Side-chain edits at the interface of a nanobody with a halobacterial target

The target was a protein from Halobacteria annotated as "Pyrrolo-quinoline quinone", possibly a single domain of it. Its site consisted of strands and adjoining loops near the N-terminus.

Target sequence: MLTISGETHTLRHSIGDVLETEEIILVKLNPESGEYDSRNVLGFDPTGTKVWESEVPEKDTRHTFSGIALRDGEIIGRSWNNHWYAIDPETGALDDRGFAGK

Starting nanobody: QLQLQESGPGLVKPSETLSLTCTVSGGPVRTRGYSWGWIRQPPGKGLEWIGHILYLGTTVYNPSLENRVTISVDTSKNQFSLKLSSVTAADTAVYYCARSKGFNVDNLEIDVRGQGTLVTVSS

Predicted structure:
């Protein structure tokens, strides 16, 4: 269960990560085993309104984020496809930052 | 030097509310980039996450505890608290307060934890 500014939200999957900034609250959802969710990062404004879901990359529509973190003022997500993405806090748009697998 | 100390009654009757306070010393309870939460360990069992409250007041609770959990912050006393309503013997456990970097349910990244306090639910 997620509560932001007194607003309780019912989510389609369990919560994995939550990051707060002064302008946006990001929630990464954990799909059930064997499922994927290619829009599994949600953006909420500080009043508790959902304002976006993360963009689906055109060439990898079955990806799912495995984690999110704040790095050097940027919001970075790691995908099951082994790429890192910058996630735009205003829109949920993705900027592919390259392969992170080793 | 940040330290956390749990306080509250060690014995709670069934159906009543378990109430614990965590006193934070060596730093403010509202610290950017950190969240504050409660975990517990029932006798002979593994650790169970209860919930966290984040820097700006966002709360995330364990779904298995549903609407029985309330976590709140009192900045004037530099404390955060747990209330768990309608307790049963299954709520008997050692309760820990903790600070985490950010919040991730699969890896809480606890960097400071209290020593724990046993709460027994018994008639």
């Amino acid at each position: 269960m997620l509560t932001i500014s007194g607003e309780t939200h019912t989510l389609r999957h369990s919560i994995g990560d939550v990051l707060e900034t002064e302008e946006i609250i990001l929630v990464k959802l954990n799909p059930e085993s064997g499922e994927y969710d290619s829009r599994n990062v949600l953006g909420f404004d500080p009043t508790g309104t959902k304002v976006w879901e993360s963009e689906v990359p055109e060439k990898d529509t079955r990806h799912t984020f495995s984690g999110i973190a704040l790095r050097d003022g940027e919001i970075i997500g790691r995908s099951w496809n082994n790429h890192w993405y910058a996630i735009d806090p205003e829109t949920g748009a993705l900027d592919d930052r390259g392969f992170a697998g080793k | 030097q940040l330290q956390l100390q749990e306080s509250g009654p060690g014995l709670v009757k069934p159906s009543e509310t378990l109430s614990l306070t965590c006193t934070v010393s060596g730093g403010p309870v509202r610290t950017r980039g950190y969240s504050w939460g409660w975990i517990r360990q029932p006798p002979g069992k593994g650790l169970e996450w209860i919930g966290h409250i984040l820097y700006l007041g966002t709360t995330v609770y364990n779904p298995s505890l549903e609407n029985r959990v309330t976590i709140s912050v009192d900045t004037s006393k530099n404390q955060f608290s747990l209330k768990l309503s309608s307790v049963t013997a299954a709520d008997t456990a050692v309760y820990y307060c903790a600070r985490s970097k950010g919040f991730n349910v699969d890896n809480l990244e606890i960097d400071v934890r209290g020593q724990g306090t046993l709460v027994t639910v018994s008639s």

Numbering is sequential along each chain and follows no antibody scheme. All structures and binding effects described here, however plausible, were computed rather than measured.

Initially, the binder's CDR2 formed backbone hydrogen bonds with target Met1, Thr3 and Glu20, while CDR3 ran along target Gly16 to Val18. In CDR1, Arg32 made a salt bridge with target Glu22. Each trial edited the running best, beginning with this design.

1. L54F likely made the nanobody a far tighter binder than the starting design. This CDR2 residue lay against target Val18 and Glu20 both before and after the edit, and binder Val60 now also reached target Val18. The larger aromatic ring presumably covered this surface more fully than leucine. The edit was carried forward.

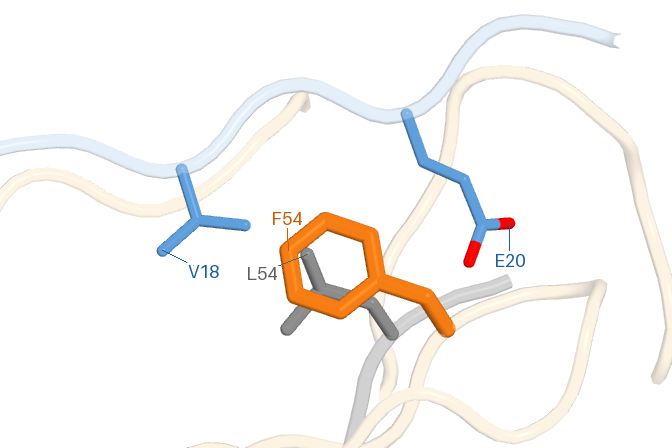
L54F beside target Val18 and Glu20, with the old side chain gray, the new one orange and target residues blue. Dashes in these pictures mark polar contacts in a single prediction; the text follows the consensus of the predictions, so the two can differ.

2. When F54H, Y55H and V105S were introduced, predicted binding became far looser. No reliable pose emerged, so the new contacts were unknown. More polar side chains may have weakened the packing of binder position 54 on target Val18, or of position 105 on target Gly16, but the edits could not be separated. None was kept.

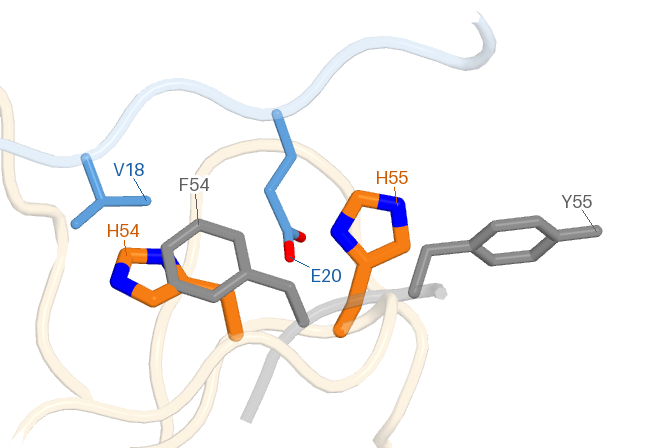
F54H and Y55H beside target Val18 and Glu20.

3. The model output for F103L was improved binding. In CDR3, leucine kept the backbone hydrogen bond and packing with target Val18 but gave up phenylalanine's contact with target Ile15, which binder Val105 took up. Binder Thr58 lost a hydrogen bond to target Glu20 and gained contact with target Ile4. A smaller hydrophobic residue perhaps fitted the strand better, and the edit was retained.

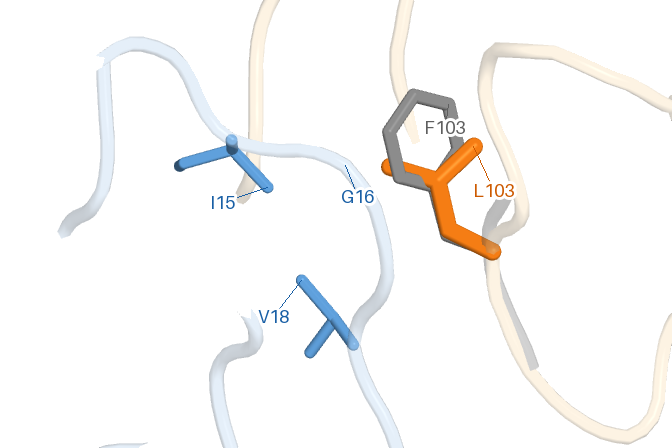
F103L beside target Ile15, Gly16 and Val18.

4. In silico, E109D did not appreciably alter affinity. Neither acid at this CDR3 position made lasting contact with the target, which probably explained why shortening it mattered little. Glu109 stayed in the binder.

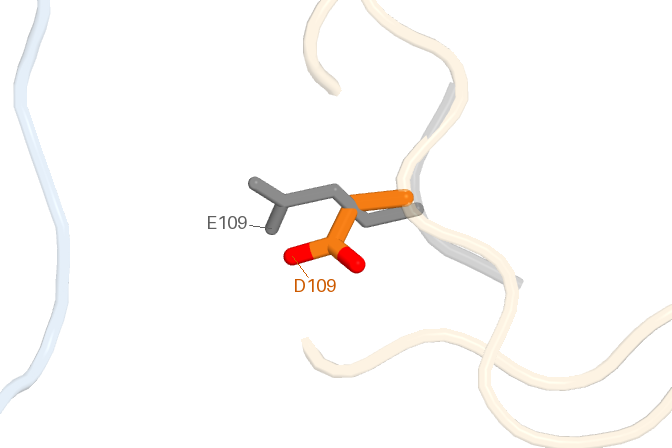
E109D, with no target residue near enough to be drawn.

5. With Y61I, the binder was predicted to bind much as before. Isoleucine in CDR2 preserved both the backbone hydrogen bond and the packing with target Met1, suggesting that an aromatic ring was unnecessary there. Binder Val60 and Val105 lost contact with target Ile15 at no evident cost. The running best was unchanged.

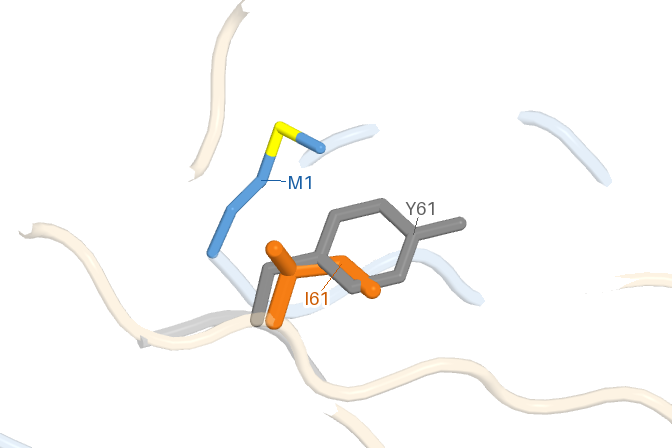
Y61I beside target Met1.

6. Computed affinity after P28S, Y61I and K101E was improved. Binder position 28 in CDR1 still made no steady contact, and Ile61 held target Met1 as tyrosine had. In CDR3, Lys101 had grazed target Leu19, whereas Glu101 grazed target Leu70. Elsewhere, binder Arg32 gained packing on target Thr21, Phe54 reached target Leu19, and Tyr55 hydrogen-bonded to target Glu22, although some packing on target Ile4, Ile15 and Pro46 was lost. Since Y61I alone had been neutral, the gain presumably needed one or both of its companions, whose own contacts did not explain it. All three were carried forward.

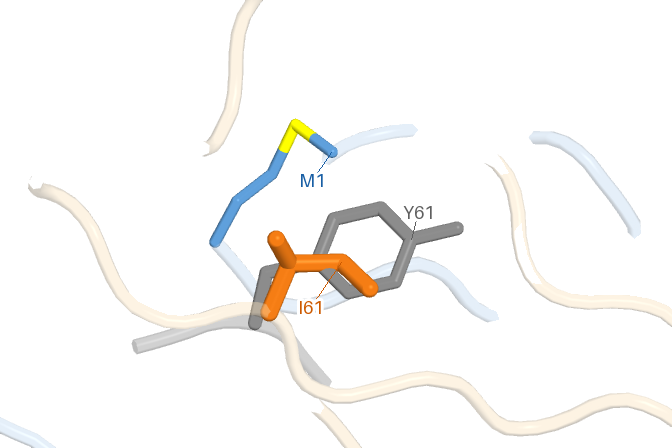
Y61I beside target Met1.

7. F54N, I61Y and L103F likely made a far looser binder than the running best. The complex could not be modelled with confidence. Small, polar asparagine was probably a poor substitute for a ring spanning target Val18, Leu19 and Glu20, though the two reversions may have contributed. The set was discarded.

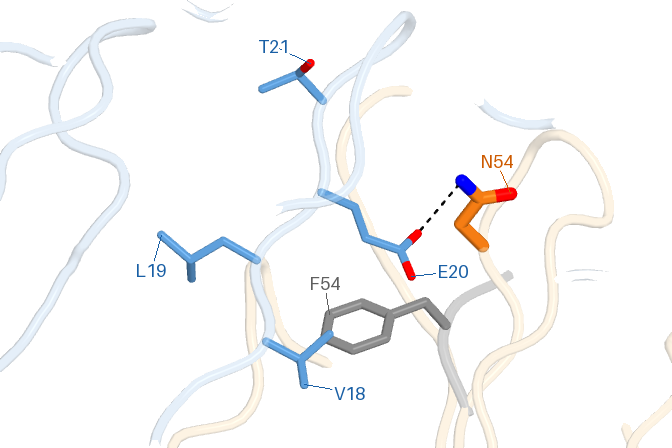
F54N beside target Val18, Leu19, Glu20 and Thr21.

8. Introducing F54K gave much looser predicted binding. Lysine still lay against target Val18 and Glu20 but missed Leu19, and binder Val60 lost target Val18. The hydrogen bond from binder Tyr55 to target Glu22 also disappeared. A positive charge near an acid apparently could not replace a broad nonpolar face, and Phe54 was kept.

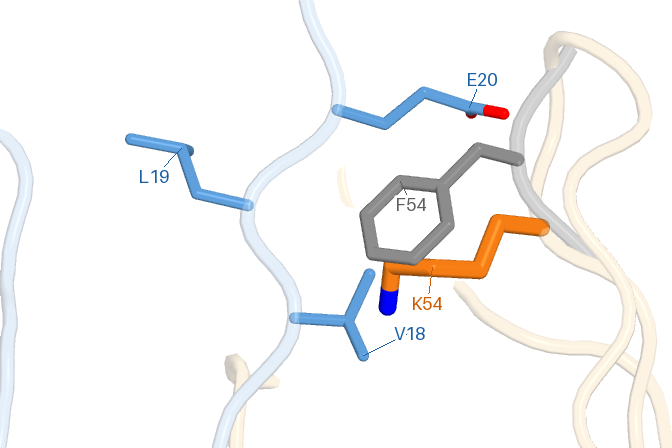
F54K beside target Val18, Leu19 and Glu20.

9. For L56I, the model returned impaired binding. In CDR2, leucine had contacted target Glu20 and Glu22 and made a backbone hydrogen bond to Glu20. Isoleucine kept only the Glu20 packing, and binder Thr58 also lost its backbone bond to that glutamate. Branching close to the main chain may have distorted the loop around it. The edit was dropped.

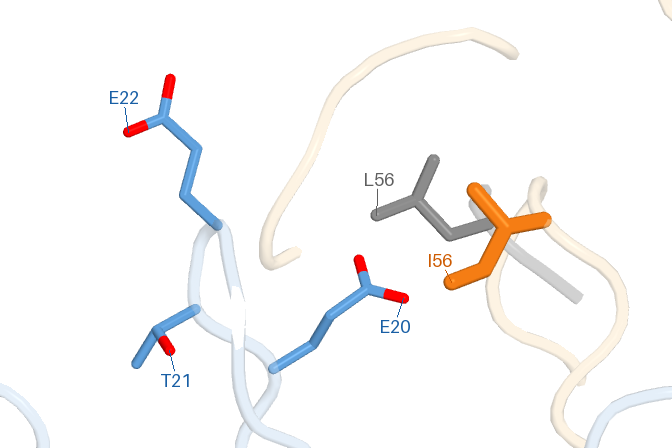
L56I beside target Glu20, Thr21 and Glu22.

10. In silico, D106G left affinity about where it was. This CDR3 aspartate had hydrogen-bonded to target Asn30, whereas glycine only brushed target Gly16. Either that bond was worth little, or a new salt bridge from binder Arg32 to target Glu22 offset its loss. The edit was not adopted.

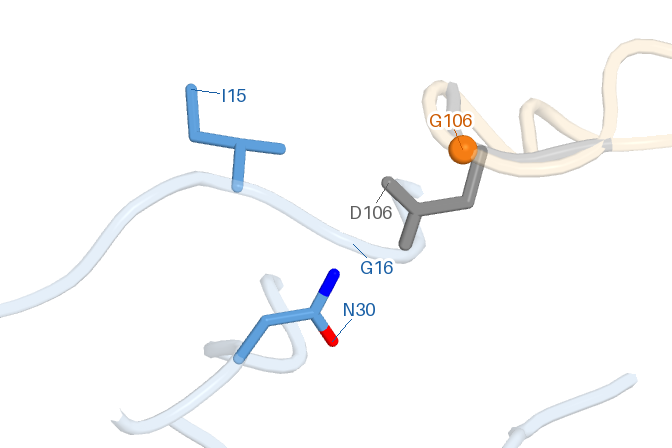
D106G beside target Ile15, Gly16 and Asn30.

11. Carrying T58K, the binder was expected to bind far less readily. Threonine in CDR2 had rested against target Glu20 and hydrogen-bonded to it through both backbone and side chain. Lysine yielded no dependable pose. Despite its complementary charge, it was probably too long to reproduce that close arrangement, and Thr58 remained.

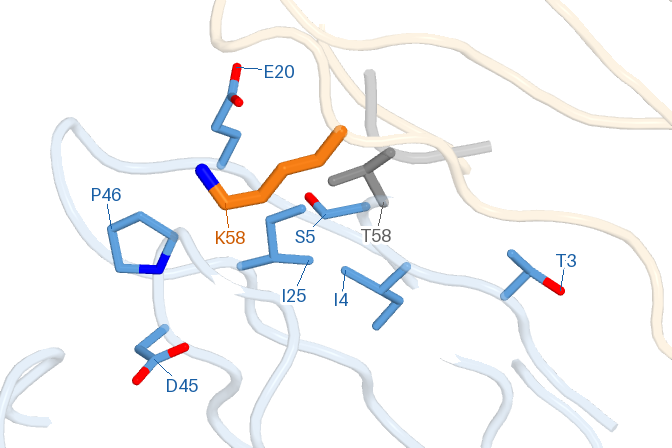
T58K among target residues including Ile4, Glu20, Ile25 and Pro46.

12. Predicted affinity after T59L was reduced. The backbone hydrogen bond between this CDR2 position and target Thr3 survived, so the local contact did not explain the result. Threonine's preference for strand geometry may have mattered, since binder Phe54 lost target Leu19 and binder Tyr55 lost target Glu22. The edit was set aside.

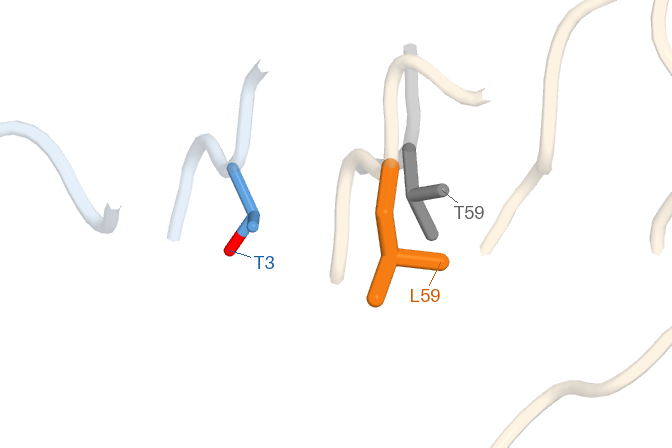
T59L beside target Thr3.

13. I61W, L103I and D106L together likely made a looser binder. Tryptophan extended from target Met1 to Leu2 and Thr8, and isoleucine added packing on target Asp17 to Leu19 and Ile68. Binder Leu106 lost the hydrogen bond to target Asn30, and the contacts of Phe54 with target Leu19 and Tyr55 with target Glu22 again lapsed. The added packing seemingly did not repay these losses, and no edit was kept.

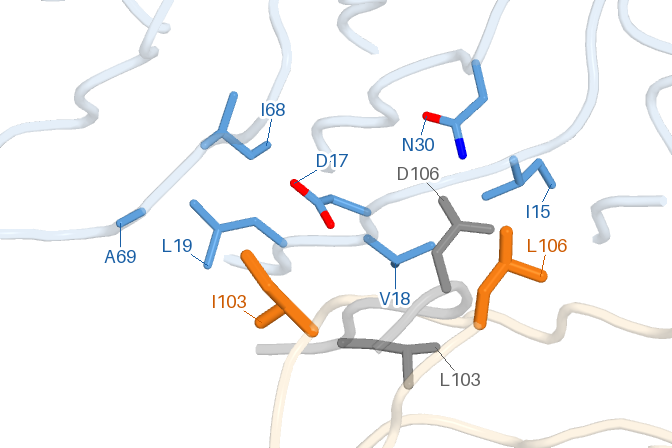
L103I and D106L near target Asp17, Val18, Leu19, Asn30 and Ile68.

14. When G57K, T58W and D106N were introduced, modelled binding was far looser. Binder positions 57 and 58 lost their hydrogen bonds to target Glu20, although tryptophan spread across target Leu2, Ile4, Val18, Glu20 and Ile25. Lysine found no steady partner, and asparagine only skimmed target Asn30. Replacing glycine and threonine with bulky residues plausibly disrupted the CDR2 turn, but no edit was isolated. The running best stood.

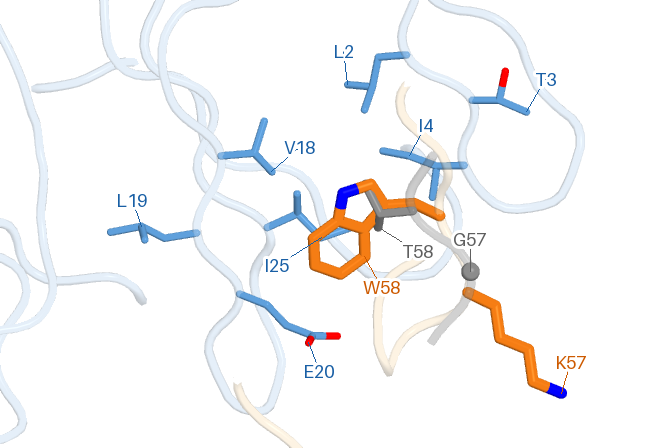
T58W and G57K near target Leu2, Ile4, Val18, Glu20 and Ile25.

15. The model output for I61Y, L103F and L108I was severely impaired binding. Binder Tyr61 and Phe103 kept their backbone bonds to target Met1 and Val18, respectively, and position 108 in CDR3 had no steady contact either way. The direction agreed with the earlier preference for Leu103, but these contacts did not account for the size of the loss. Binder Phe54 and Tyr55 again lost target Leu19 and Glu22, and the set was rejected.

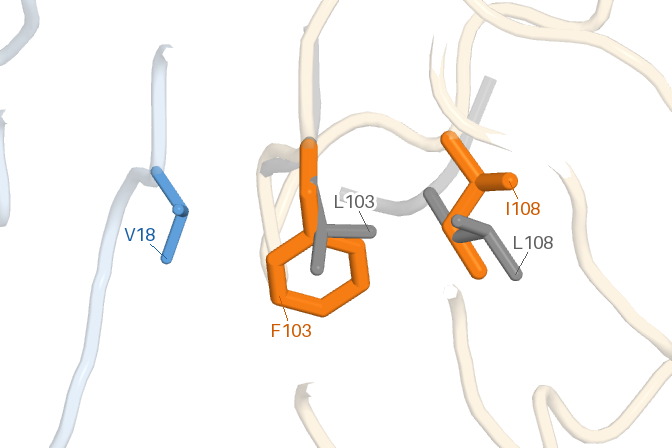
L103F and L108I with target Val18.

16. In silico, L103D lowered affinity sharply. Aspartate retained the backbone bond to target Val18 and lay against target Leu19. Placing a carboxylate on this nonpolar patch, within an already acidic site, probably carried a cost in desolvation and repulsion. The binder kept Leu103.

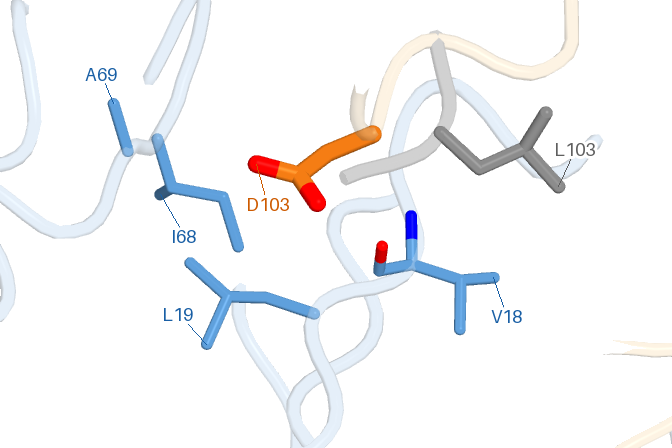
L103D beside target Val18, Leu19, Ile68 and Ala69.

17. With L56F, T58I and L103V, the binder was predicted to bind much less readily. Phenylalanine contacted target Glu20, Ile25 and Pro46, isoleucine met target Leu2, Ile4 and Val18, and valine lay along target Asp17 to Leu19. However, binder positions 56 and 58 no longer hydrogen-bonded to target Glu20. As in trial 14, nonpolar contact seemed a poor exchange for those bonds. The edits were discarded.

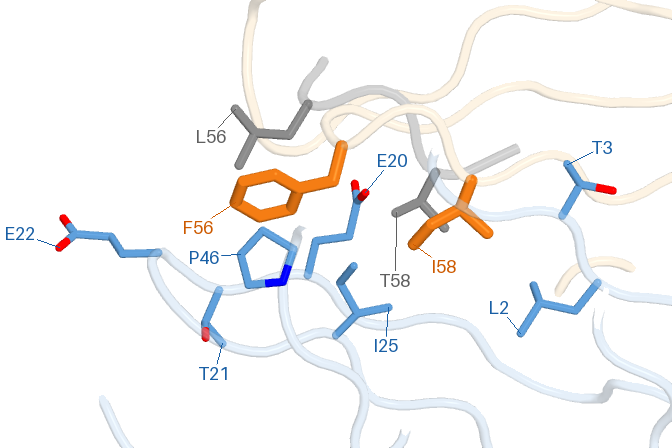
T58I and L56F near target Leu2, Glu20, Ile25 and Pro46.

18. Computed affinity after R32Y, L103R and D106W was greatly reduced. Tyrosine exchanged Arg32's salt bridge with target Glu23 and packing on target Thr21 for a hydrogen bond to the target's Glu20 backbone. Binder Arg103 stretched over target Asp17 to Leu19 and Ala69, while Trp106 bonded to the backbone of target Ile15 instead of Asn30. The lost ion pair or the charge at position 103 could have been responsible. None was retained.

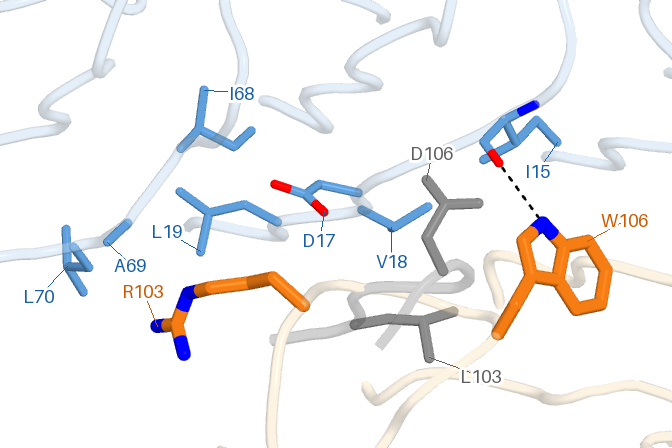
L103R and D106W near target Ile15, Asp17, Val18, Leu19 and Ala69.

19. L56R, G102S and N104S likely made the binder looser than the running best. Arginine bonded to the backbone of target Glu22 but gave up leucine's hold on target Glu20, to which binder Thr58 also lost its backbone bond. In CDR3, position 102 remained marginal, and Ser104 replaced packing on target Asp17 with a hydrogen bond. The CDR2 disturbance seemed the likelier cause, though it was not isolated, and the edits were dropped.

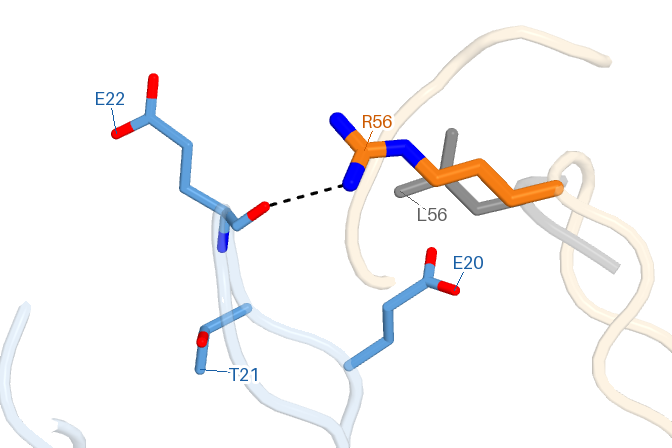
L56R beside target Glu20, Thr21 and Glu22.

The overall best design came from trial 6 and carried P28S, L54F, Y61I, K101E and F103L. It was predicted to bind far better than the start, with a confidently modelled interface.

Final nanobody: QLQLQESGPGLVKPSETLSLTCTVSGGSVRTRGYSWGWIRQPPGKGLEWIGHIFYLGTTVINPSLENRVTISVDTSKNQFSLKLSSVTAADTAVYYCARSEGLNVDNLEIDVRGQGTLVTVSS

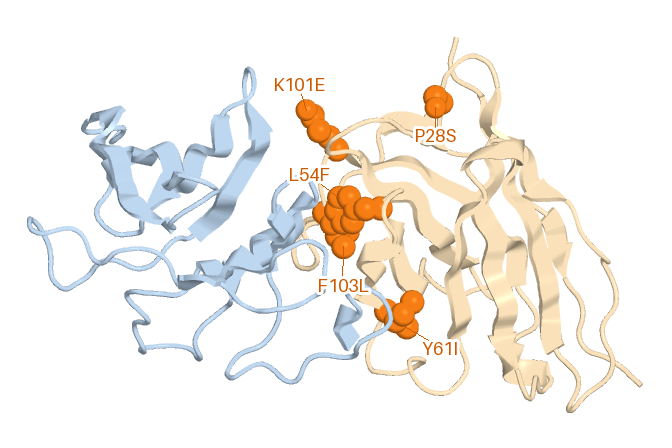
The whole final complex, with the target pale blue, the binder pale orange and side chains differing from the start as orange spheres.

The predictions favored a binder that paired its backbone with the target's, through positions 59 and 61 at target Thr3 and Met1, and positions 103 and 105 at target Val18 and Gly16. They also favored a CDR2 turn of Leu56, Gly57 and Thr58 that surrounded target Glu20 with hydrogen bonds. Every variant altering that turn fared worse, even when it added packing or positive charge.

Among the binder side chains tried, the predictions preferred aromatic phenylalanine at 54, threonine at 59 and medium-sized, nonpolar leucine at 103. Position 61 accepted tyrosine or isoleucine when tested alone, while 106 tolerated glycine and 109 aspartate. Weaker variants repeatedly lost the contacts of Phe54 with target Leu19 and Tyr55 with target Glu22, which may mark a well-seated loop. The changes to avoid, on these predictions, were charged or polar residues at 54, charge at 103, and bulk gained at the expense of the hydrogen bonds to target Glu20.